Student: The target is a YtkA-like domain-containing protein from Acidobacteriota.

Target sequence: MLIGPAGLLCAAQTQSDQQMASPHSGTAPSQKVPVIDGAAGPCSLELTVTTSDAKPVYAATIKVHVTYGFAGIRKLDLEAGTNADGKVKFIGLPSRVHRPPLEFQASKDQWVGTAAYNPDAECHARHDIMLQLPKPPVSK

Starting minibinder: GVNLIVEVPGFTLYFKSLIVDLGGEILQVNEIYLEPNEEDAEELSEEEYERIFEELYDKYYEEFMEKIREYYRENGYPPPQ

Structure prediction before any mutation:
Amino acid sequence: MLIGPAGLLCAAQTQSDQQMASPHSGTAPSQKVPVIDGAAGPCSLELTVTTSDAKPVYAATIKVHVTYGFAGIRKLDLEAGTNADGKVKFIGLPSRVHRPPLEFQASKDQWVGTAAYNPDAECHARHDIMLQLPKPPVSK
Amino acid sequence: GVNLIVEVPGFTLYFKSLIVDLGGEILQVNEIYLEPNEEDAEELSEEEYERIFEELYDKYYEEFMEKIREYYRENGYPPPQ
């Protein structure tokens, strides 16, 4: 129980400043992927939106128009933004749609991109979208 | 949110929009669907349902979109595309 000499070692260091170690006790949980639920079926698509340099795009807008159900008499339009990792997850998508594939449209400022997704072929999927500047419009 | 309900003989067409502000990000879910409102209408064919749906949808879609635009304006959101 003679710890007195050992405690002396603290004099050898200016240890008190572990403040370069962040005061946060640890990493926060992983960034939560935003989820938008169409409430129309069991299928899902997670999208990751990036630049041409493969960097994630925060707050890109993703839109999809879905026609489904008996005789195509149900329509679902979903719109959501990406998180800091460029991610968003669409859930509650119908397993069968009226005119596959679904076309997801992504944009941020002038930058655009698309992803095609056929839930009938792959009910739970992940796709990347690379945003690009659109081609110049055709002059008339 | 926003609702537009169109009742005609035999059918009701629903246009519904849920618009949620999550701290500067807008989520929008639109649901549009047709239901029979009379027993005889329930017996119509798939082709007849599709025709009726398309006719009513085409006729009222712009009214629905204008209601959505007004909702955005009333809440100070940037206008939807």
């Amino acid at each position: 129980m003679l710890i007195g000499p050992a405690g002396l070692l603290c004099a050898a260091q200016t240890q008190s400043d572990q403040q370069m170690a962040s005061p946060h006790s640890g990493t926060a949980p992983s960034q939560k992927v935003p989820v938008i639920d169409g409430a129309a079926g069991p299928c899902s698509l997670e999208l990751t939106v990036t630049t041409s340099d493969a960097k994630p795009v925060y707050a890109a807008t993703i839109k999809v128009h879905v026609t489904y159900g008996f005789a195509g008499i149900r329509k679902l339009d979903l719109e959501a933004g990406t998180n800091a990792d460029g991610k968003v997850k669409f859930i509650g998508l119908p397993s069968r749609v009226h005119r596959p594939p679904l076309e997801f449209q992504a944009s941020k400022d002038q930058w655009v991109g698309t992803a095609a997704y056929n839930p009938d072929a792959e009910c739970h999927a992940r796709h990347d979208i690379m945003l690009q500047l659109p081609k110049p419009p055709v002059s008339k | 949110g926003v609702n537009l309900i169109v009742e005609v003989p035999g059918f009701t067409l629903y246009f519904k929009s849920l618009i949620v502000d999550l701290g500067g990000e807008i989520l929008q879910v639109n649901e549009i669907y047709l239901e029979p409102n009379e027993e005889d209408a329930e017996e119509l064919s798939e082709e007849e349902y599709e025709r009726i749906f398309e006719e009513l949808y085409d006729k009222y879609y712009e009214e629905f979109m204008e209601k959505i635009r007004e909702y955005y304006r009333e809440n100070g959101y940037p206008p939807p595309q």

All structures and binding effects here are a model's predictions, presumably reasonable but not measured.

What does p.Asn30Glu do to the binder?

Tutor: It ranks far lower. Asn30, in binder strand 3, hydrogen-bonds to target Asp77 and also pairs with it backbone to backbone. With glutamate, the model cannot place the binder reliably, perhaps because a negative charge replaces a hydrogen-bond donor beside an acid.

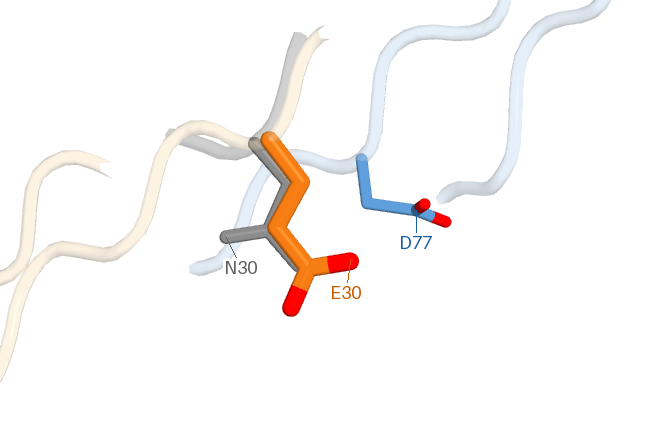
Binder edit p.Asn30Glu beside target Asp77, with the old side chain gray, the new one orange and target residues blue. Here and below, any dashes link polar atoms that lie close in one sampled model; a bond that most other predictions lack is treated as absent in the text.

Student: What about p.Ile26Val?

Tutor: The ranking hardly moves, so the working design stays. Either residue in strand 3 only grazes target Glu79 and Ala80, leaving little to lose by shortening it.

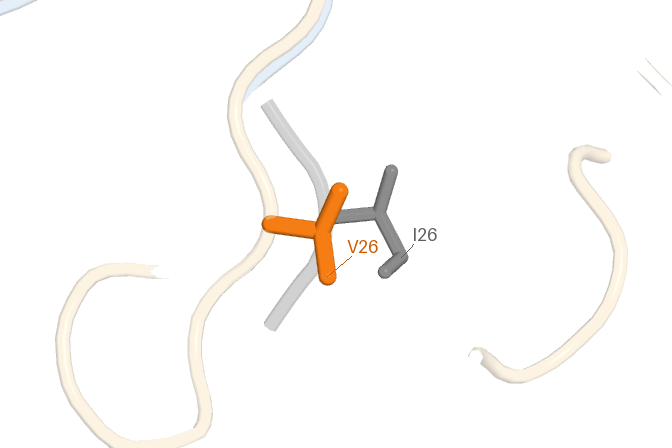
The site of p.Ile26Val, with no target residue near enough to draw.

Student: And p.Glu46Ile, in helix 2?

Tutor: The modelled interaction gets weaker. Both residues lie against target Phe70 and Ala71, so the contacts don't explain it. Isoleucine's branching near the backbone may suit this helical site less well.

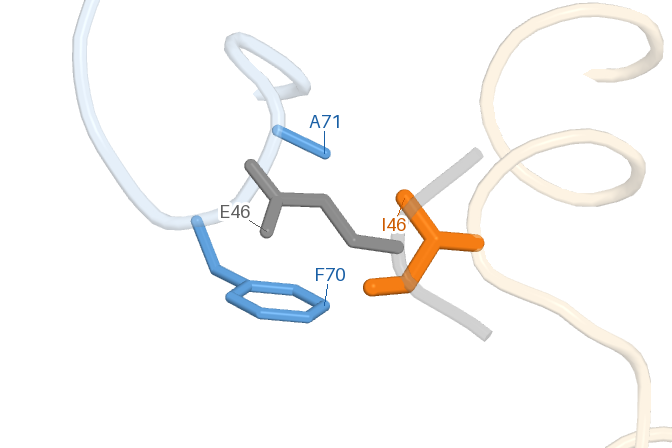
Edit p.Glu46Ile with target Phe70 and Ala71.

Student: How does p.Phe53Tyr fare?

Tutor: It brings a large predicted loss. Phe53, in helix 2, rests against target Gly72, Ile73 and Lys75, whereas the variant's placement is uncertain. The added hydroxyl may not fit there.

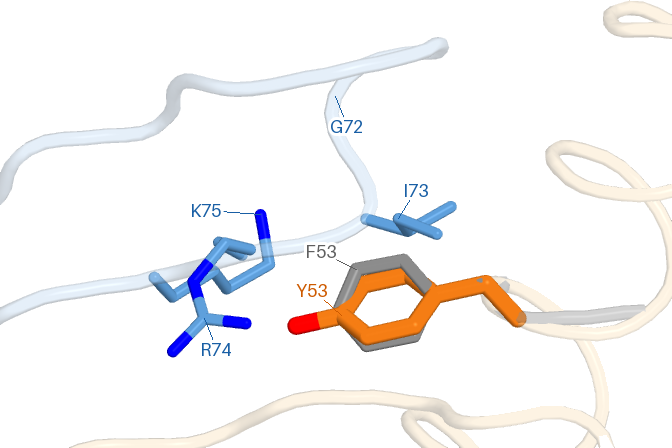
Edit p.Phe53Tyr overlaid on the earlier pose, with target Gly72, Ile73, Arg74 and Lys75.

Student: What happens with p.Tyr33Arg?

Tutor: Predicted affinity falls sharply. Tyr33, in strand 3, leans on target Arg74, and arginine leaves the docking unresolved. An aromatic ring can stack against that positive group, which another arginine may repel.

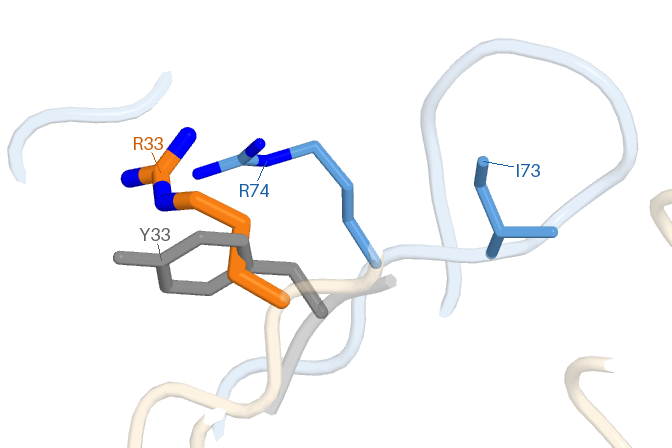
Edit p.Tyr33Arg overlaid on the earlier pose, with target Ile73 and Arg74.

Student: And p.Glu50Trp?

Tutor: That scores far below the working design. Glu50, in helix 2, only brushes target Ala71, Ile73 and His98. Tryptophan yields no dependable arrangement, possibly because its bulk crowds those loops.

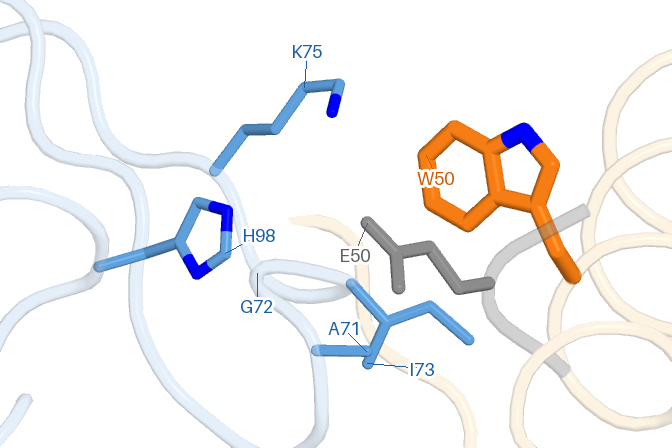
Edit p.Glu50Trp near target Ala71, Ile73 and His98.

Student: Suppose we combine p.Tyr33Leu and p.Glu50Gln.

Tutor: The pair ranks much lower, and its position on the target is unclear. The ring against target Arg74 and the charge near His98 go together, so neither edit can be singled out.

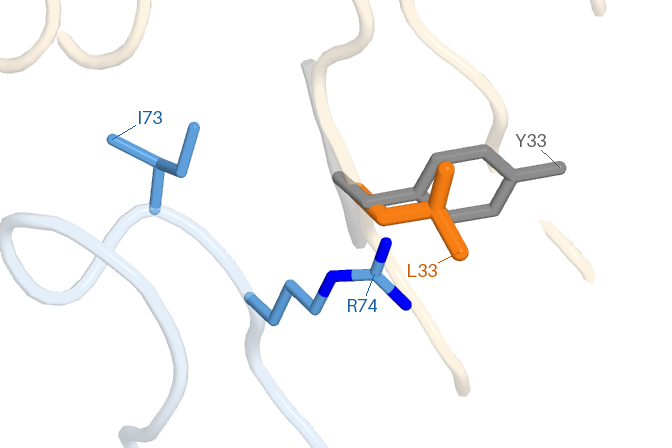
Edit p.Tyr33Leu with target Ile73 and Arg74.

Student: What does p.Glu46Lys give?

Tutor: Predicted affinity is essentially level, and Glu46 stays. Lysine keeps the contacts with target Phe70 and Ala71. Given the isoleucine result, a flexible chain with a polar tip seems to matter more than the sign of its charge.

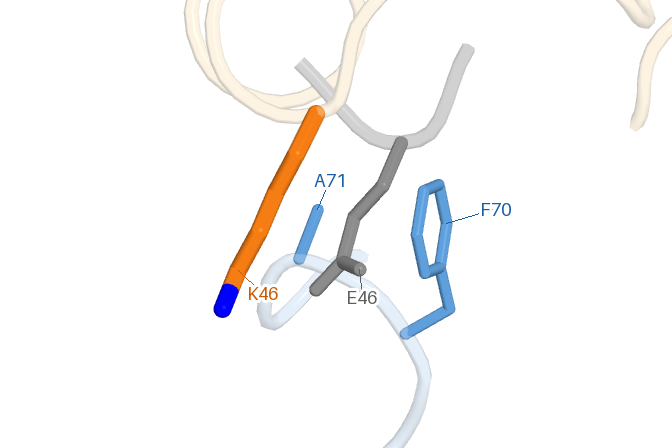
Edit p.Glu46Lys with target Phe70 and Ala71.

Student: How about p.Tyr57Leu?

Tutor: It scores about even and isn't adopted. Both side chains reach from helix 2 to target Lys75, suggesting that a nonpolar surface against the lysine's carbon chain is enough.

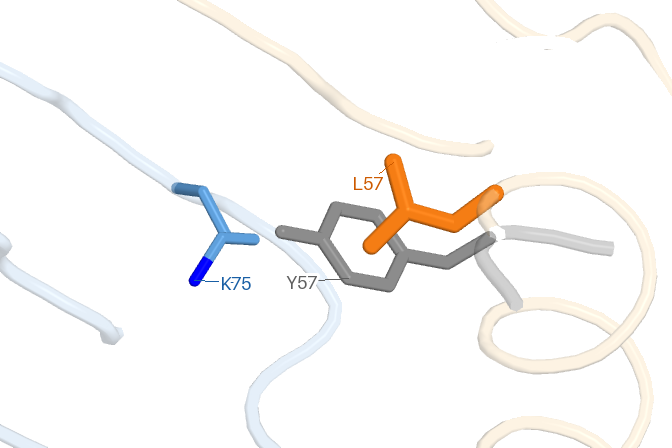
Edit p.Tyr57Leu with target Lys75.

Student: And p.Asn30Gly?

Tutor: The predicted loss is large, with no trustworthy docking. Glycine removes the side chain that meets target Asp77 and may loosen the strand. Like glutamate, it has no side-chain donor to offer.

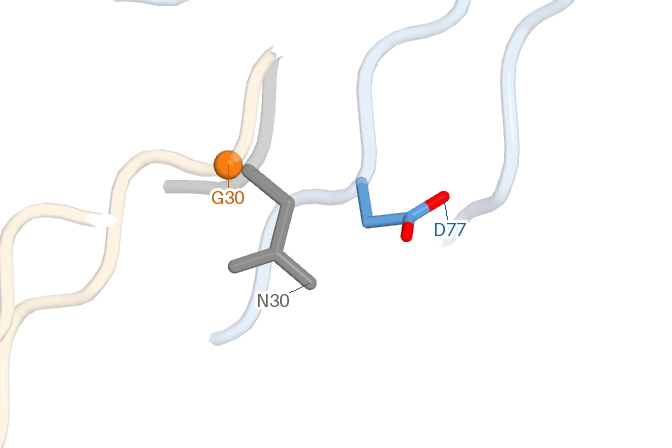
Edit p.Asn30Gly overlaid on the earlier pose, with target Asp77.

Student: What of p.Leu27Tyr with p.Tyr33Asp?

Tutor: Together they rank far lower. Leu27, in strand 3, touches target Ala80 and Tyr33 meets Arg74, but the variant's contacts can't be read reliably. An acid near Arg74 doesn't rescue the pair, though either edit could be responsible.

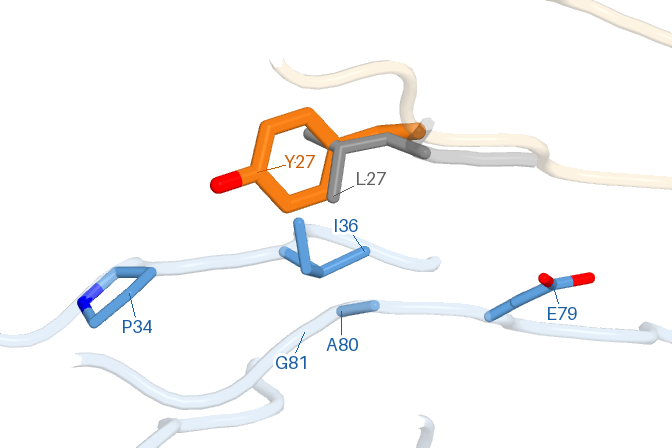
Edit p.Leu27Tyr among target Pro34, Ile36 and Ala80.

Student: And p.Tyr49Phe with p.Tyr57Gln?

Tutor: The modelled interaction gets much weaker. Tyr49, in helix 2, sits against target Phe70 and Ile73, and Tyr57 against Lys75. With one hydroxyl gone and the other ring replaced by an amide, the pose becomes doubtful, and the causes can't be separated.

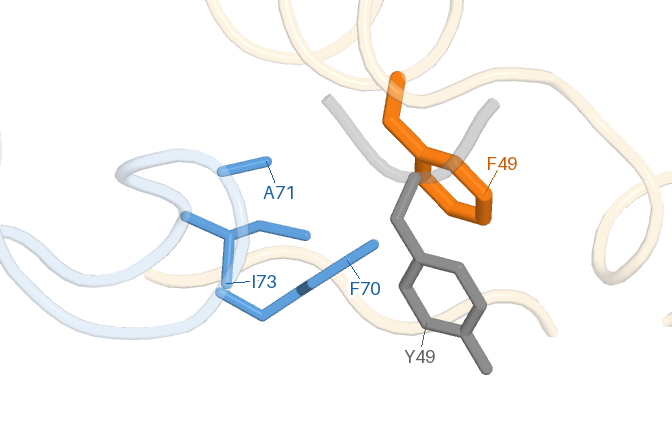
Edit p.Tyr49Phe with target Phe70, Ala71 and Ile73.

Student: What does p.Glu31Gln do?

Tutor: It ranks higher and becomes the working design. Glu31, in strand 3, forms a salt bridge with target Arg74, while glutamine only skims Gly38, Lys75 and Leu76. Binder Glu35 takes over the bridge, which may make the charge at 31 dispensable.

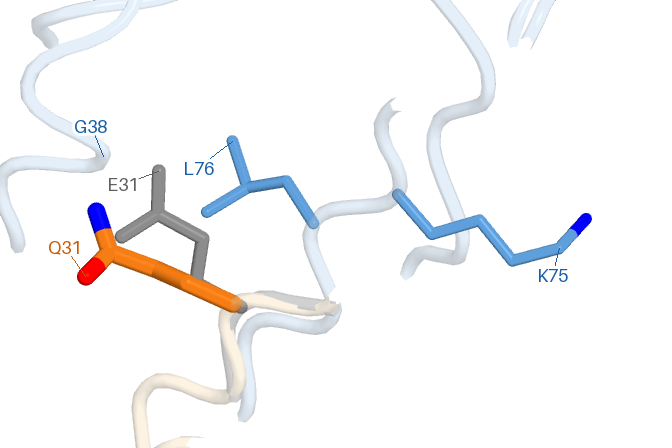
Edit p.Glu31Gln in the variant's pose, with target Gly38, Lys75 and Leu76.

Student: How does p.Tyr49Leu compare with that?

Tutor: It gives a predicted gain and is carried forward. Leucine keeps target Phe70 but gives up Ile73, while binder Glu50 gains a hydrogen bond to target His98 and a salt bridge with Arg99. The smaller side chain may let the helix settle toward that loop.

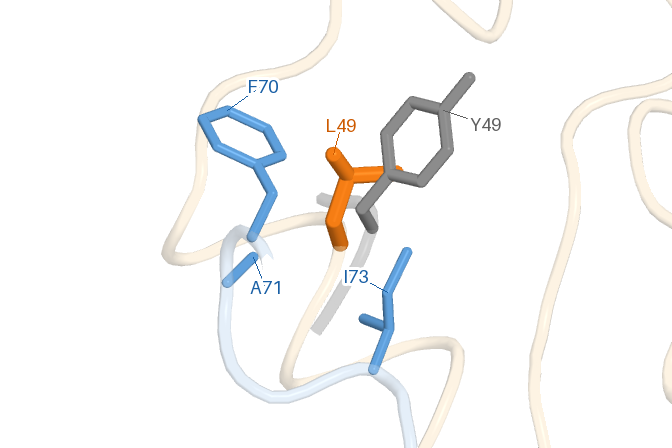
Edit p.Tyr49Leu with target Phe70, Ala71 and Ile73.

Student: And p.Leu34Trp?

Tutor: Predicted affinity drops steeply. Leu34, in strand 3, pairs its backbone with target Ile73. Tryptophan still hydrogen-bonds to Ile73's backbone and touches Lys75, but the pairing is lost and the binder docks differently, perhaps to accommodate the ring.

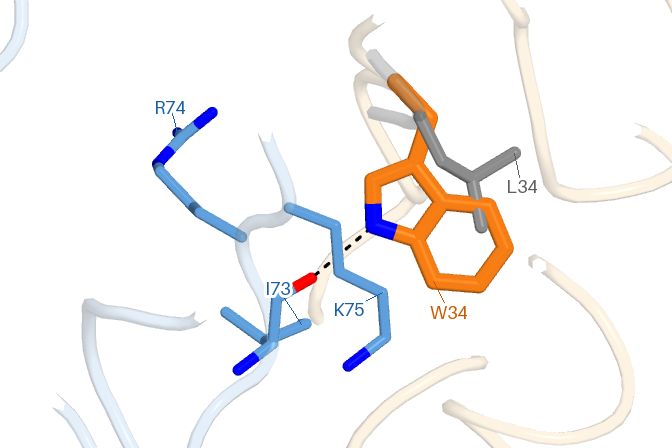
Edit p.Leu34Trp in the variant's pose, with target Ile73, Arg74 and Lys75.

Student: What about p.Leu27Met plus p.Val29Arg?

Tutor: The modelled interaction gets stronger, and both join the working design. Met27 keeps leucine's contact with target Ala80 and adds Pro34, Val35 and Ile36. Val29, in the same strand, touches target Ile36 and Leu78; arginine instead lies along Gly38, Leu76 and Leu78 and hydrogen-bonds to Asp37's backbone. Longer reach plausibly helps, but neither edit is tested alone.

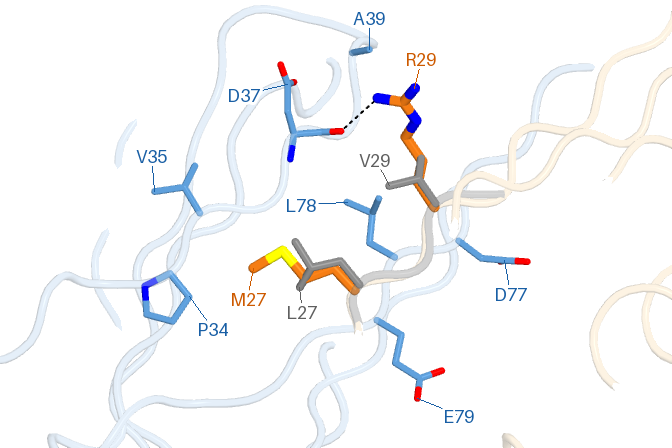
Edits p.Leu27Met and p.Val29Arg with target Pro34, Val35, Asp37 and Leu78.

Student: And p.Leu34Phe together with p.Glu50Ser?

Tutor: This variant scores below the working design. Phe34 touches target Ile73 without the backbone pairing. Ser50 loses the bonds to His98 and Arg99, only grazing Ala71 and Ile73. The binder also shifts, taking its Phe53 off target Arg74. Either edit could contribute.

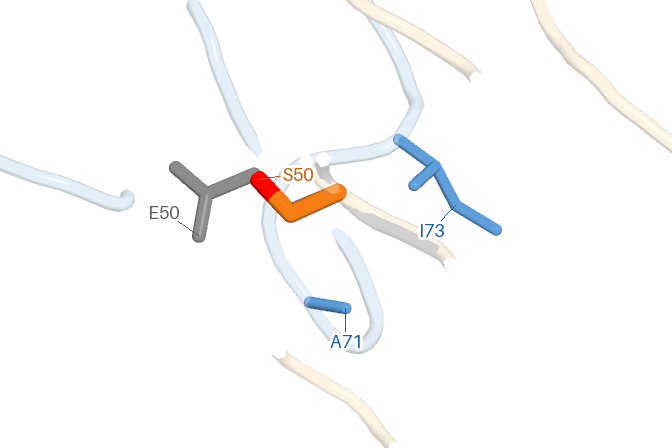
Edit p.Glu50Ser in the variant's pose, with target Ala71 and Ile73.

Student: What does p.Phe53Tyr do in the current working design?

Tutor: It again ranks far lower. Phe53 covers target Gly72 through Lys75, whereas tyrosine, in a different docking arrangement, meets His65 and Lys75 and hydrogen-bonds to Asp77. Both results suggest the original site has no place for the hydroxyl.

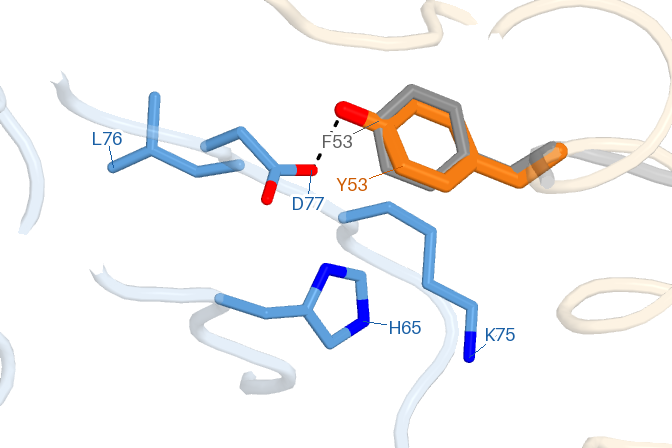
Edit p.Phe53Tyr in the variant's pose, with target His65, Lys75 and Asp77.

Student: Which design is best overall?

Tutor: The one carrying p.Glu31Gln, p.Tyr49Leu, p.Leu27Met and p.Val29Arg. It ranks far above the start, with a confidently predicted interface.

Its sequence: GVNLIVEVPGFTLYFKSLIVDLGGEIMQRNQIYLEPNEEDAEELSEEELERIFEELYDKYYEEFMEKIREYYRENGYPPPQ

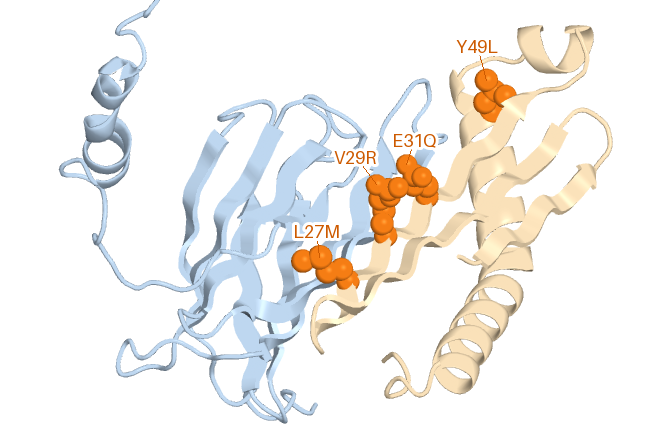
The final complex, with the target pale blue, the binder pale orange and the changed side chains as orange spheres.

Student: So what does this target want from a binder?

Tutor: The predictions favor strand pairing, with binder Gln28, Asn30, Ile32 and Leu34 bonded to the backbones of target Glu79, Asp77, Lys75 and Ile73. Along that strand, they favor asparagine at 30 for Asp77, tyrosine at 33 for Arg74, neutral glutamine at 31, and the long Met27 and Arg29, as a pair, reaching target Pro34 through Gly38.

In helix 2, they favor a flexible, polar-tipped residue at 46 and leucine at 49 against target Phe70, glutamate at 50 for His98 and Arg99, and phenylalanine at 53. Target Lys75 takes a salt bridge from binder Glu54 and contact from tyrosine or leucine at 57.

They argue against glutamate or glycine at 30, arginine at 33, bulky rings at 34 or 50, isoleucine at 46 and tyrosine at 53.